Interviewer: How does an antibody grip a site where broad aromatic rings and greasy side chains lie among polar backbone groups? That is the problem posed by this putative acetyltransferase from Bacteroidota.

The target sequence: MQGVIIQACTQIGKHCIVNTGASIDHECVIGDFVHISPKVTLCGNIHVGEGTWIGAGTVVIPGVKIGRWSIIGAGSVVDKDIPDGVLALGNRCRIIKSLE

The starting antibody Fv: VH: QVQLQESGPGLVKPSETLSLTCTVSGGSISIGPYFWGWIRQPPGKGLEWIGSILLGEMTFYNPSLKSRVTISVDTSKNQFSLKMNSMTAADTAVYYCAREKVIYDKSRGKKLINYIDYWGQGTLVTVSS VL: QSALTQPPSVSGAPGQRVAISCTGSSANIGDYSSVHWYQQLPRTAPKLLIYGNNKRPSGVPDRFSGSQSGTSASLVITGLQPEDEADYFCQSTDYSDRQRVFGTGTKVTVL

The two are predicted to dock like this:
């Protein structure tokens, strides 16, 4: 995608979408089937679990681990780890509901 | 109980733009995680997905229609909309709005699935020659 | 966009079993995509019947069941009733581009 910046030592899984203007800093680990929406910023050392969707304009603070098959709402500021299978959003990002 | 109701013109001239609105009642459009989508059905034929939008931002469109379609959300009115440019006779169909529920399905190896849990009643749009 | 393939029609007498196949490709039916089924009674909007391959929402009789194997799915109606006469559509999501793909539709006729 245009305007995507991916820094050194970052690993990106299979079948990911990394959309326009996204910035993935160094030492991130992105699982398979992750959707990273436009202008998302993943700061350094971020882990994103398989199948998770991250909404446009979201900023993830360094060192955060986001679980598998979760949805992060657009414009969020993620400053804490997010478990598997939840909807989380906001600034600061909070778990809104379980997707189970 | 959530209900969806389509509104808009039933008749559109060739080359003009279709504009439809879906009003959501019995629940908030901003409560996630739902995709809000549009599907159409030509008379006597099958269903064709037009596009879906999640949380007012993530949009997915049918590639065959993508160049002429825009889906948008107005949370203040609890509505979402379809605009489709350059209408032709082939676009005559019943248009449905829909809510897609997203769940984490433990039985399928713990992955997200999405399915339509509510459909609108449908509105016929005829493109006159 | 390709459609999922369904037989155009199936029929059965009251009390009998009918099955409707839904065939796709590895991108839209398989390990990464679930199949959902919708019932469309004459002149009405479609209604959810089965989701996640084999799950019934509240209010759907247990004579409706679904399954998925390989690149195919099946909807089975046992104890066929006159009110089951409708069009049935399968639907999945193509995992490569997140497109929603409907089946071609099957008309069930109760004899």
């Amino acid at each position: 995608m245009q305007g995507v910046i991916i820094q050194a030592c970052t690993q990106i899984g299979k079948h990911c979408i990394v959309n326009t203007g996204a910035s993935i800093d160094h030492e991130c680990v992105i699982g398979d089937f992750v959707h990273i929406s436009p202008k998302v910023t993943l700061c350094g050392n971020i882990h994103v679990g398989e199948g998770t969707w991250i909404g446009a304009g979201t900023v993830v603070i360094p060192g955060v681990k986001i679980g598998r098959w979760s949805i992060i709402g657009a414009g969020s500021v993620v400053d804490k780890d997010i478990p598997d299978g939840v909807l989380a959003l906001g600034n600061r990002c909070r778990i809104i509901k379980s997707l189970e | 109980q959530v209900q969806l109701q389509e509104s808009g013109p039933g008749l559109v001239k060739p080359s003009e733009t279709l504009s439809l609105t879906c009003t959501v009642s019995g629940g908030s459009i901003s409560i996630g995680p739902y995709f809000w989508g549009w599907i159409r059905q030509p008379p006597g034929k099958g269903l064709e997905w037009i596009g879906s939008i999640l949380l007012g931002e993530m949009t997915f469109y049918n590639p065959s229609l993508k160049s002429r379609v825009t889906i948008s959300v107005d949370t203040s009115k609890n509505q979402f909309s379809l605009k489709m440019n350059s209408m032709t006779a082939a676009d005559t169909a019943v248009y449905y709005c829909a809510r897609e529920k997203v769940i984490y399905d433990k039985s399928r190896g713990k992955k997200l699935i999405n399915y339509i849990d509510y459909w609108g009643q449908g509105t016929l749009v005829t493109v006159s020659s | 966009q390709s459609a999922l393939t369904q037989p155009p029609s199936v029929s059965g007498a009251p009390g009998q079993r009918v099955a409707i196949s839904c065939t796709g490709s590895s991108a839209n039916i398989g390990d990464y995509s679930s199949v959902h089924w919708y019932q469309q009674l004459p002149r009405t909007a479609p209604k959810l019947l089965i989701y996640g391959n084999n799950k019934r929402p509240s209010g759907v009789p247990d004579r409706f069941s679904g399954s998925q194997s390989g690149t195919s799915a099946s909807l089975v109606i046992t104890g066929l009733q006159p009110e089951d006469e409708a069009d049935y559509f399968c639907q999945s999501t193509d995992y490569s581009d997140r497109q929603r793909v409907f089946g071609t539709g099957t008309k069930v006729t109760v004899l």

Designer: All structures and binding effects here are computed, not measured. Numbering runs sequentially along each chain. HC and LC mark the antibody's heavy and light chains; unmarked residues are the target's.

Interviewer: The first step is HC Met58→Tyr + HC Leu112→Gln. What happens?

Designer: HC Met58 rests against His35 and Trp53, and HC Leu112 against Trp69, Ile71 and Leu99. The modelled interaction gets much weaker, with no reliable pose. Added bulk or a polar amide may disrupt hydrophobic packing.

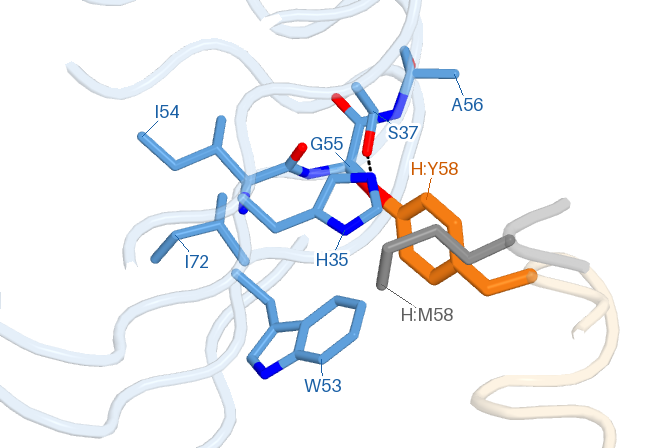
HC Met58→Tyr near His35 and Trp53, with the old side chain gray, the new orange and target residues blue. These views use one predicted model apiece and draw its polar contacts as dashes; only those that persist from model to model count as bonds in the text.

Interviewer: And HC Leu55→Phe + LC Tyr32→Phe?

Designer: The leucine grazes Ile71 and Gly73, while the tyrosine meets Phe33. The pair is predicted to impair binding. The complex is too uncertain to show why.

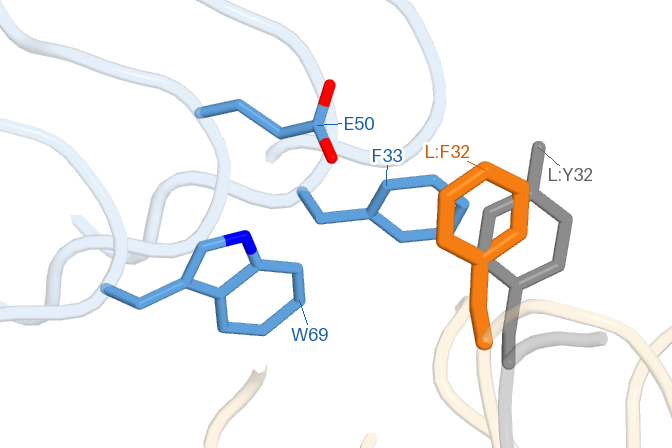
LC Tyr32→Phe near Phe33 and Trp69.

Interviewer: What about HC Pro33→Tyr + HC Leu112→Arg?

Designer: The proline touches Ile71, Leu87, Lys97 and Leu99; the leucine, Trp69, Ile71 and Leu99. This is expected to reduce affinity. No dependable pose emerges, but that greasy patch may resist a charge or larger ring.

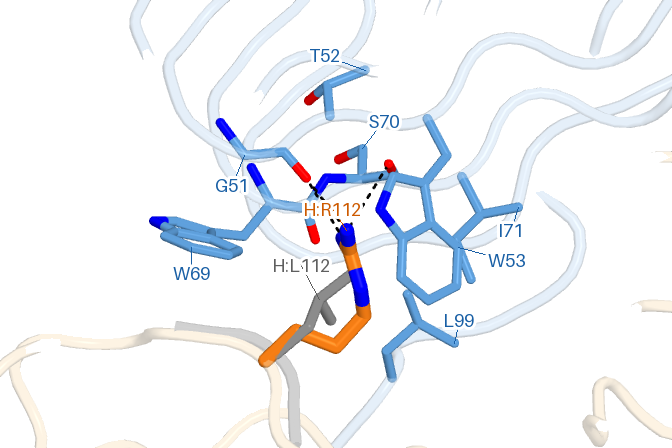
HC Leu112→Arg near Trp69, Ile71 and Leu99.

Interviewer: HC Tyr104→Trp + HC Gly109→Thr + LC Tyr95→Arg?

Designer: HC Tyr104 contacts Trp69, Asp84, Gly85, Leu99 and Glu100, HC Gly109 brushes Arg68, and LC Tyr95 meets His15 and Phe33. Predicted binding is greatly impaired, and the antibody's placement is uncertain. Replacing either tyrosine could spoil a fitted aromatic contact. The starting design remains the running best.

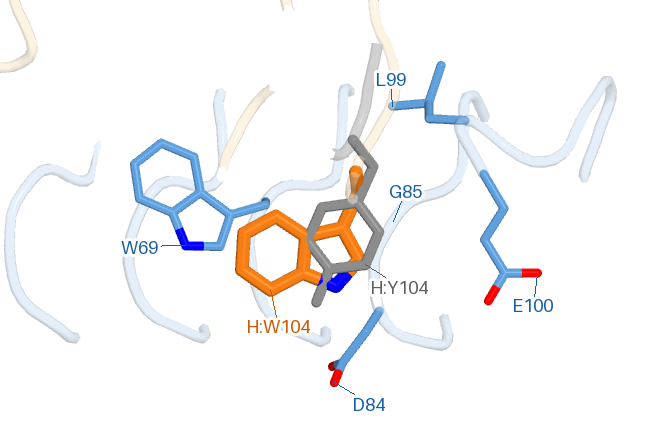
HC Tyr104→Trp near Trp69, Leu99 and Glu100.

Interviewer: How does HC Glu57→Ala + HC Gly109→Asn fare?

Designer: The glutamate lies against Ala56 and Ala74, hydrogen-bonding to the Ala56 backbone; the glycine skims Arg68. The modelled interaction gets stronger, making this the running best. HC Ala57 lightly touches the Ala56 and Ala74 region, and HC Asn109 has no lasting contact. Removing a partly buried charge may outweigh the lost hydrogen bond, though neither mutation is isolated.

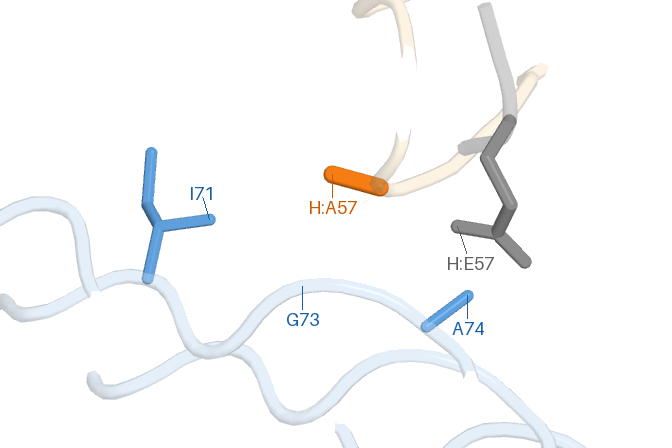
HC Glu57→Ala near Ile71, Gly73 and Ala74, with the old binder overlaid on the new pose.

Interviewer: From there, HC Ile31→Ser + LC Arg98→Asn?

Designer: The isoleucine grazes Leu87, Leu89 and Ile96. The arginine hydrogen-bonds to the Phe33 backbone and leans on Trp53. Expected affinity is reduced. HC Ser31 makes no stable contact, and LC Asn98 keeps only Trp53, so the losses seem to go uncompensated.

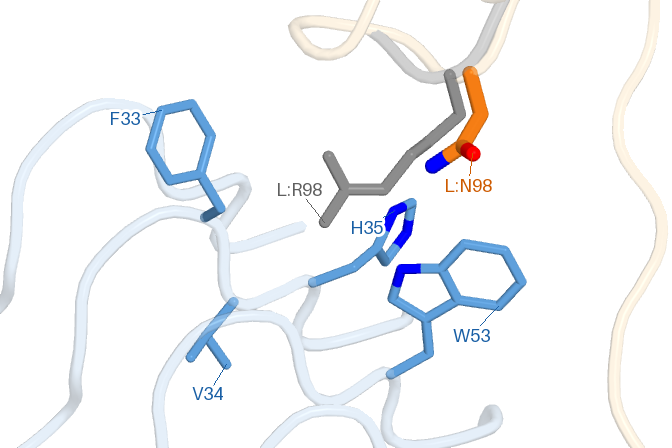
LC Arg98→Asn near Phe33, His35 and Trp53.

Interviewer: What of HC Ala57→Glu + HC Tyr104→Phe + LC Tyr32→Arg?

Designer: HC Ala57 brushes Ala56 and Ala74, HC Tyr104 sits among Trp69, Gly85, Leu99 and Glu100, and LC Tyr32 meets Phe33. These are predicted to impair binding severely, leaving no trustworthy pose. New charges beside nonpolar surfaces, or the missing hydroxyl, might be responsible.

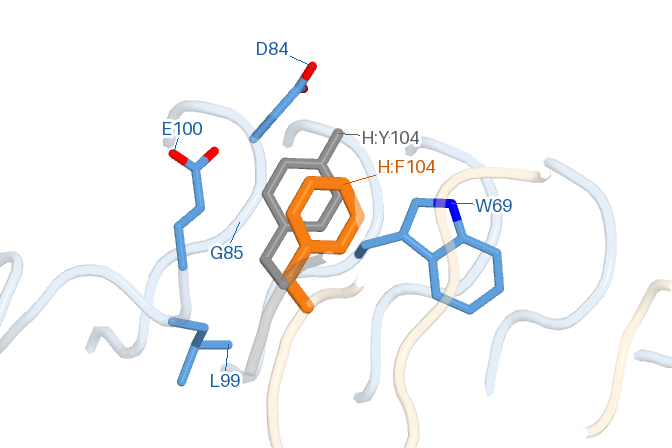
HC Tyr104→Phe near Trp69, Gly85 and Leu99.

Interviewer: And HC Asn114→Leu + LC Arg98→Pro?

Designer: The asparagine has no consistent target partner; the arginine holds the Phe33 backbone and Trp53. The modelled interaction gets much stronger, and both mutations carry forward. Both new side chains press on Trp53, as HC Phe60 now does, while LC Ser96 gains His15 and Phe33. Enclosing the tryptophan in nonpolar groups probably more than repays the lost hydrogen bond.

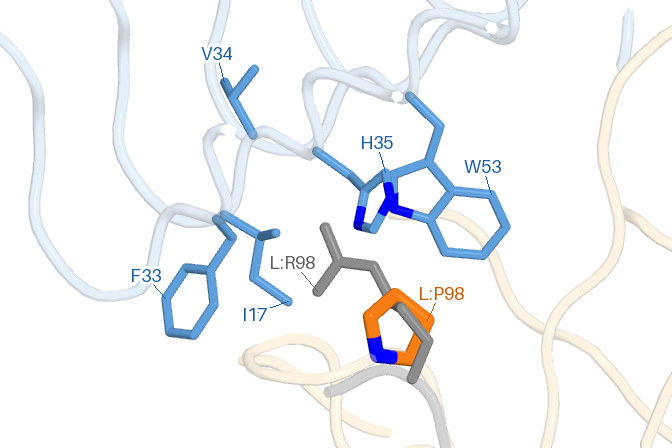
LC Arg98→Pro near Phe33, His35 and Trp53.

Interviewer: HC Phe35→Gln + LC Ser96→Ala?

Designer: The phenylalanine lies against Trp53, the serine against His15 and Phe33. This is expected to reduce affinity sharply. Both replacements make only glancing contacts, and HC Phe60 loses His35, suggesting looser packing around the target's rings.

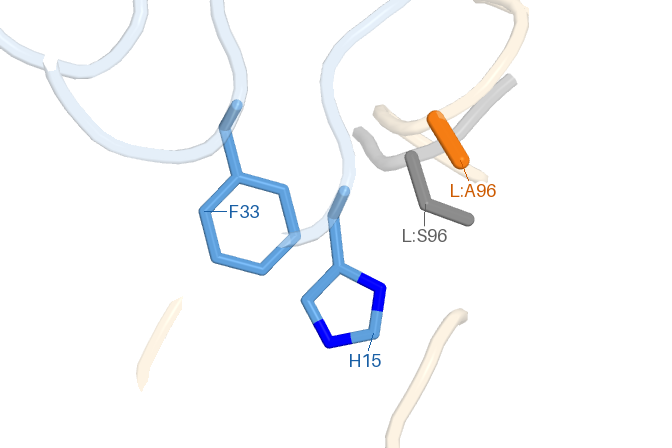
LC Ser96→Ala near His15 and Phe33.

Interviewer: What follows from HC Lys111→Arg + LC Tyr95→Phe + LC Asp97→Glu?

Designer: The lysine touches Trp69; the tyrosine, Phe33, Trp53 and Trp69; the aspartate, Ile17. Together they are predicted to improve binding, and all join the running best. HC Arg111 spans Phe33 and Trp69, LC Phe95 keeps the same partners, and LC Glu97 only grazes Ile17. A flat guanidinium and a ring without a hydroxyl may both suit this aromatic cluster.

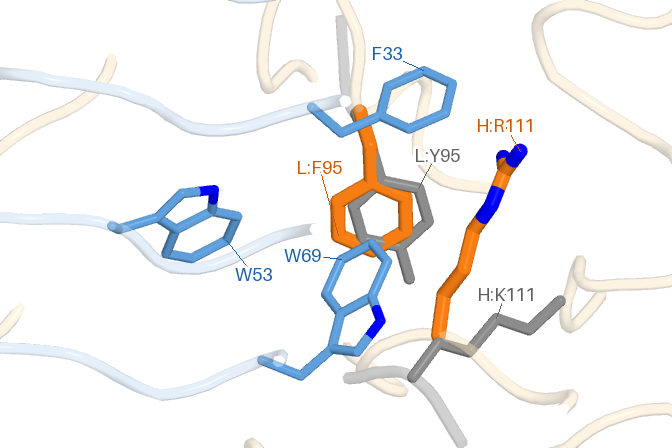
LC Tyr95→Phe + HC Lys111→Arg near Phe33, Trp53 and Trp69.

Interviewer: Then HC Gly32→Ser + HC Leu114→Tyr + LC Phe95→Tyr?

Designer: The glycine skims Leu87, the leucine meets Trp53, and the phenylalanine meets Phe33, Trp53 and Trp69. The modelled interaction gets far weaker. HC Tyr114, LC Tyr95 and HC Phe35 all lose Trp53, which probably outweighs gains at Leu99 and Ala74.

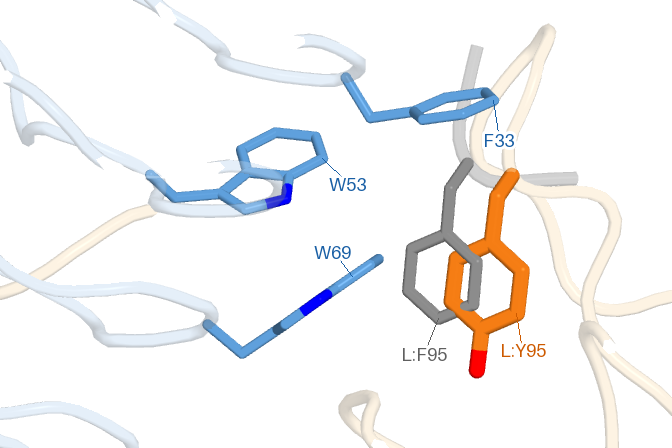
LC Phe95→Tyr near Phe33, Trp53 and Trp69.

Interviewer: How about HC Val102→Ile + LC Asn28→Ser?

Designer: The valine rests on Leu99; the asparagine has no regular target contact. The step is predicted to impair binding. HC Ile102 adds Ile71, but HC Ile31 loses Leu89 and HC Arg111 loses Phe33. These shifts offer no clear explanation.

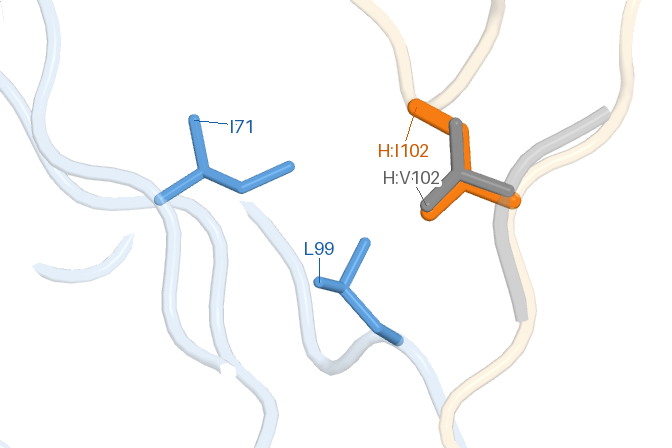
HC Val102→Ile near Ile71 and Leu99.

Interviewer: HC Leu55→Tyr + HC Ile116→Phe?

Designer: Neither original residue engages the target consistently. Expected affinity is about the same, so the running best stands. Neither new ring finds a target partner, which may be why.

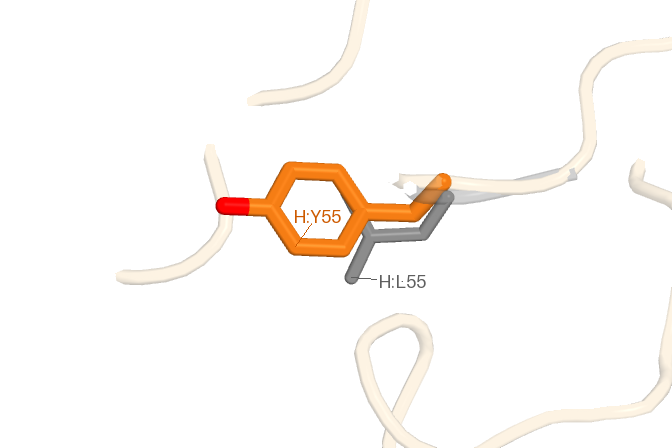
HC Leu55→Tyr, with no target residue close enough to draw.

Interviewer: And HC Val102→Ile + LC Asp31→Pro?

Designer: The valine touches Leu99, while the aspartate lacks a stable contact. Predicted binding is essentially unchanged, and neither is kept. HC Ile102 again adds Ile71, perhaps offset as HC Leu114 loses Trp53 and HC Ile31 loses Leu89.

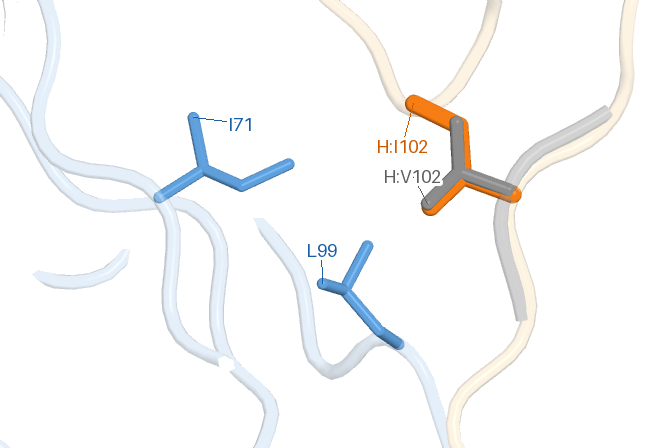
HC Val102→Ile beside Ile71 and Leu99.

Interviewer: What does HC Ile31→Leu + HC Tyr104→Lys do?

Designer: The isoleucine contacts Leu89; the tyrosine contacts Trp69, Gly85, Leu99 and Glu100, and pairs backbones with Leu99. Expected affinity is greatly reduced. HC Leu31 slips off Leu89. HC Lys104 hydrogen-bonds to Leu99 and Glu100 but loses Trp69 and Gly85. Even with a new salt bridge from HC Lys101 to Glu100, polar contacts apparently cannot replace the packing.

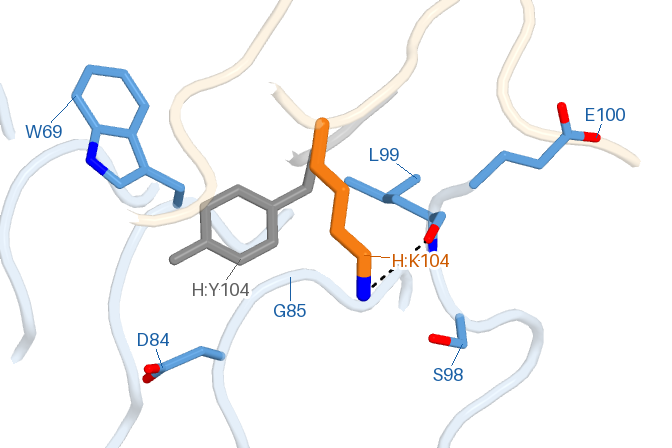
HC Tyr104→Lys near Trp69, Leu99 and Glu100.

Interviewer: HC Arg108→Gly + LC Phe95→Tyr + LC Pro98→Arg?

Designer: HC Arg108 has no persistent contact, LC Phe95 touches Phe33, Trp53 and Trp69, and LC Pro98 touches Trp53. The modelled interaction gets much weaker. LC Arg98 regains its hydrogen bond to Phe33, but LC Tyr95 loses Trp53 and HC Arg111 loses Phe33. Extra polarity among these rings is a plausible cost.

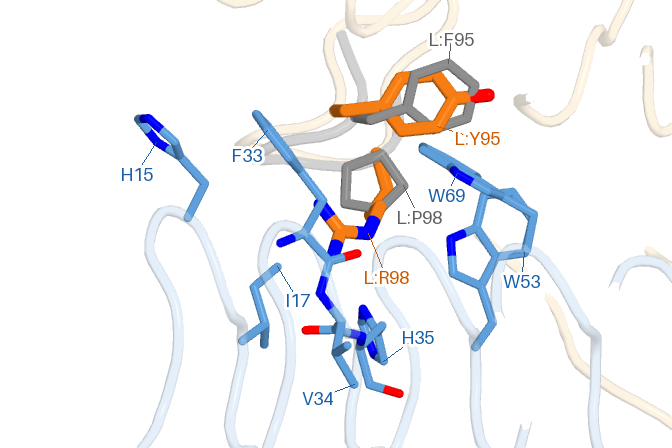
LC Pro98→Arg + LC Phe95→Tyr near Phe33, His35, Trp53 and Trp69.

Interviewer: Which design comes out best overall?

Designer: The one carrying HC Glu57→Ala + HC Gly109→Asn + HC Lys111→Arg + HC Asn114→Leu + LC Tyr95→Phe + LC Asp97→Glu + LC Arg98→Pro. The set is expected to enhance affinity greatly over the start, with a confidently modelled interface.

Its sequence: VH: QVQLQESGPGLVKPSETLSLTCTVSGGSISIGPYFWGWIRQPPGKGLEWIGSILLGAMTFYNPSLKSRVTISVDTSKNQFSLKMNSMTAADTAVYYCAREKVIYDKSRNKRLILYIDYWGQGTLVTVSS VL: QSALTQPPSVSGAPGQRVAISCTGSSANIGDYSSVHWYQQLPRTAPKLLIYGNNKRPSGVPDRFSGSQSGTSASLVITGLQPEDEADYFCQSTDFSEPQRVFGTGTKVTVL

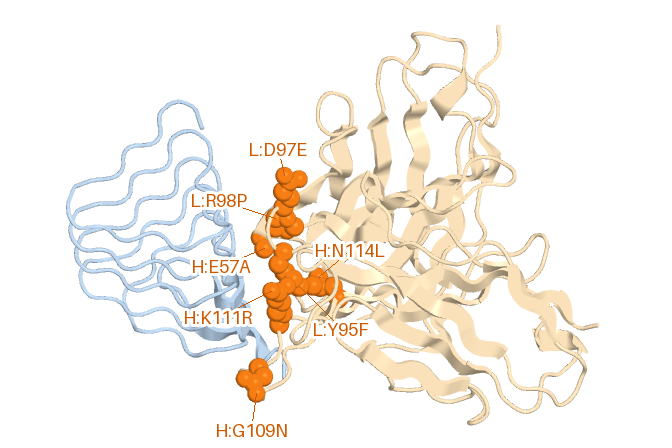
The whole final complex, target pale blue and binder pale orange, with side chains that differ from the start as orange spheres.

Interviewer: So what does this target want from a binder?

Designer: The predictions favor a nonpolar collar around Trp53: rings at HC Phe35, HC Phe60 and LC Phe95, with hydrophobic HC Met58, HC Leu112, HC Leu114 and LC Pro98. They also favor HC Arg111 across Phe33 and Trp69, LC Ser96 against His15 and Phe33, aromatic HC Tyr104 between Trp69 and Leu99, and a small, neutral HC Ala57.

Because the mutations come in groups, each preference is an inference. Still, the predictions argue against putting polar side chains in the collar, replacing its aliphatic residues with tyrosine, or trading packing for a hydrogen bond or salt bridge.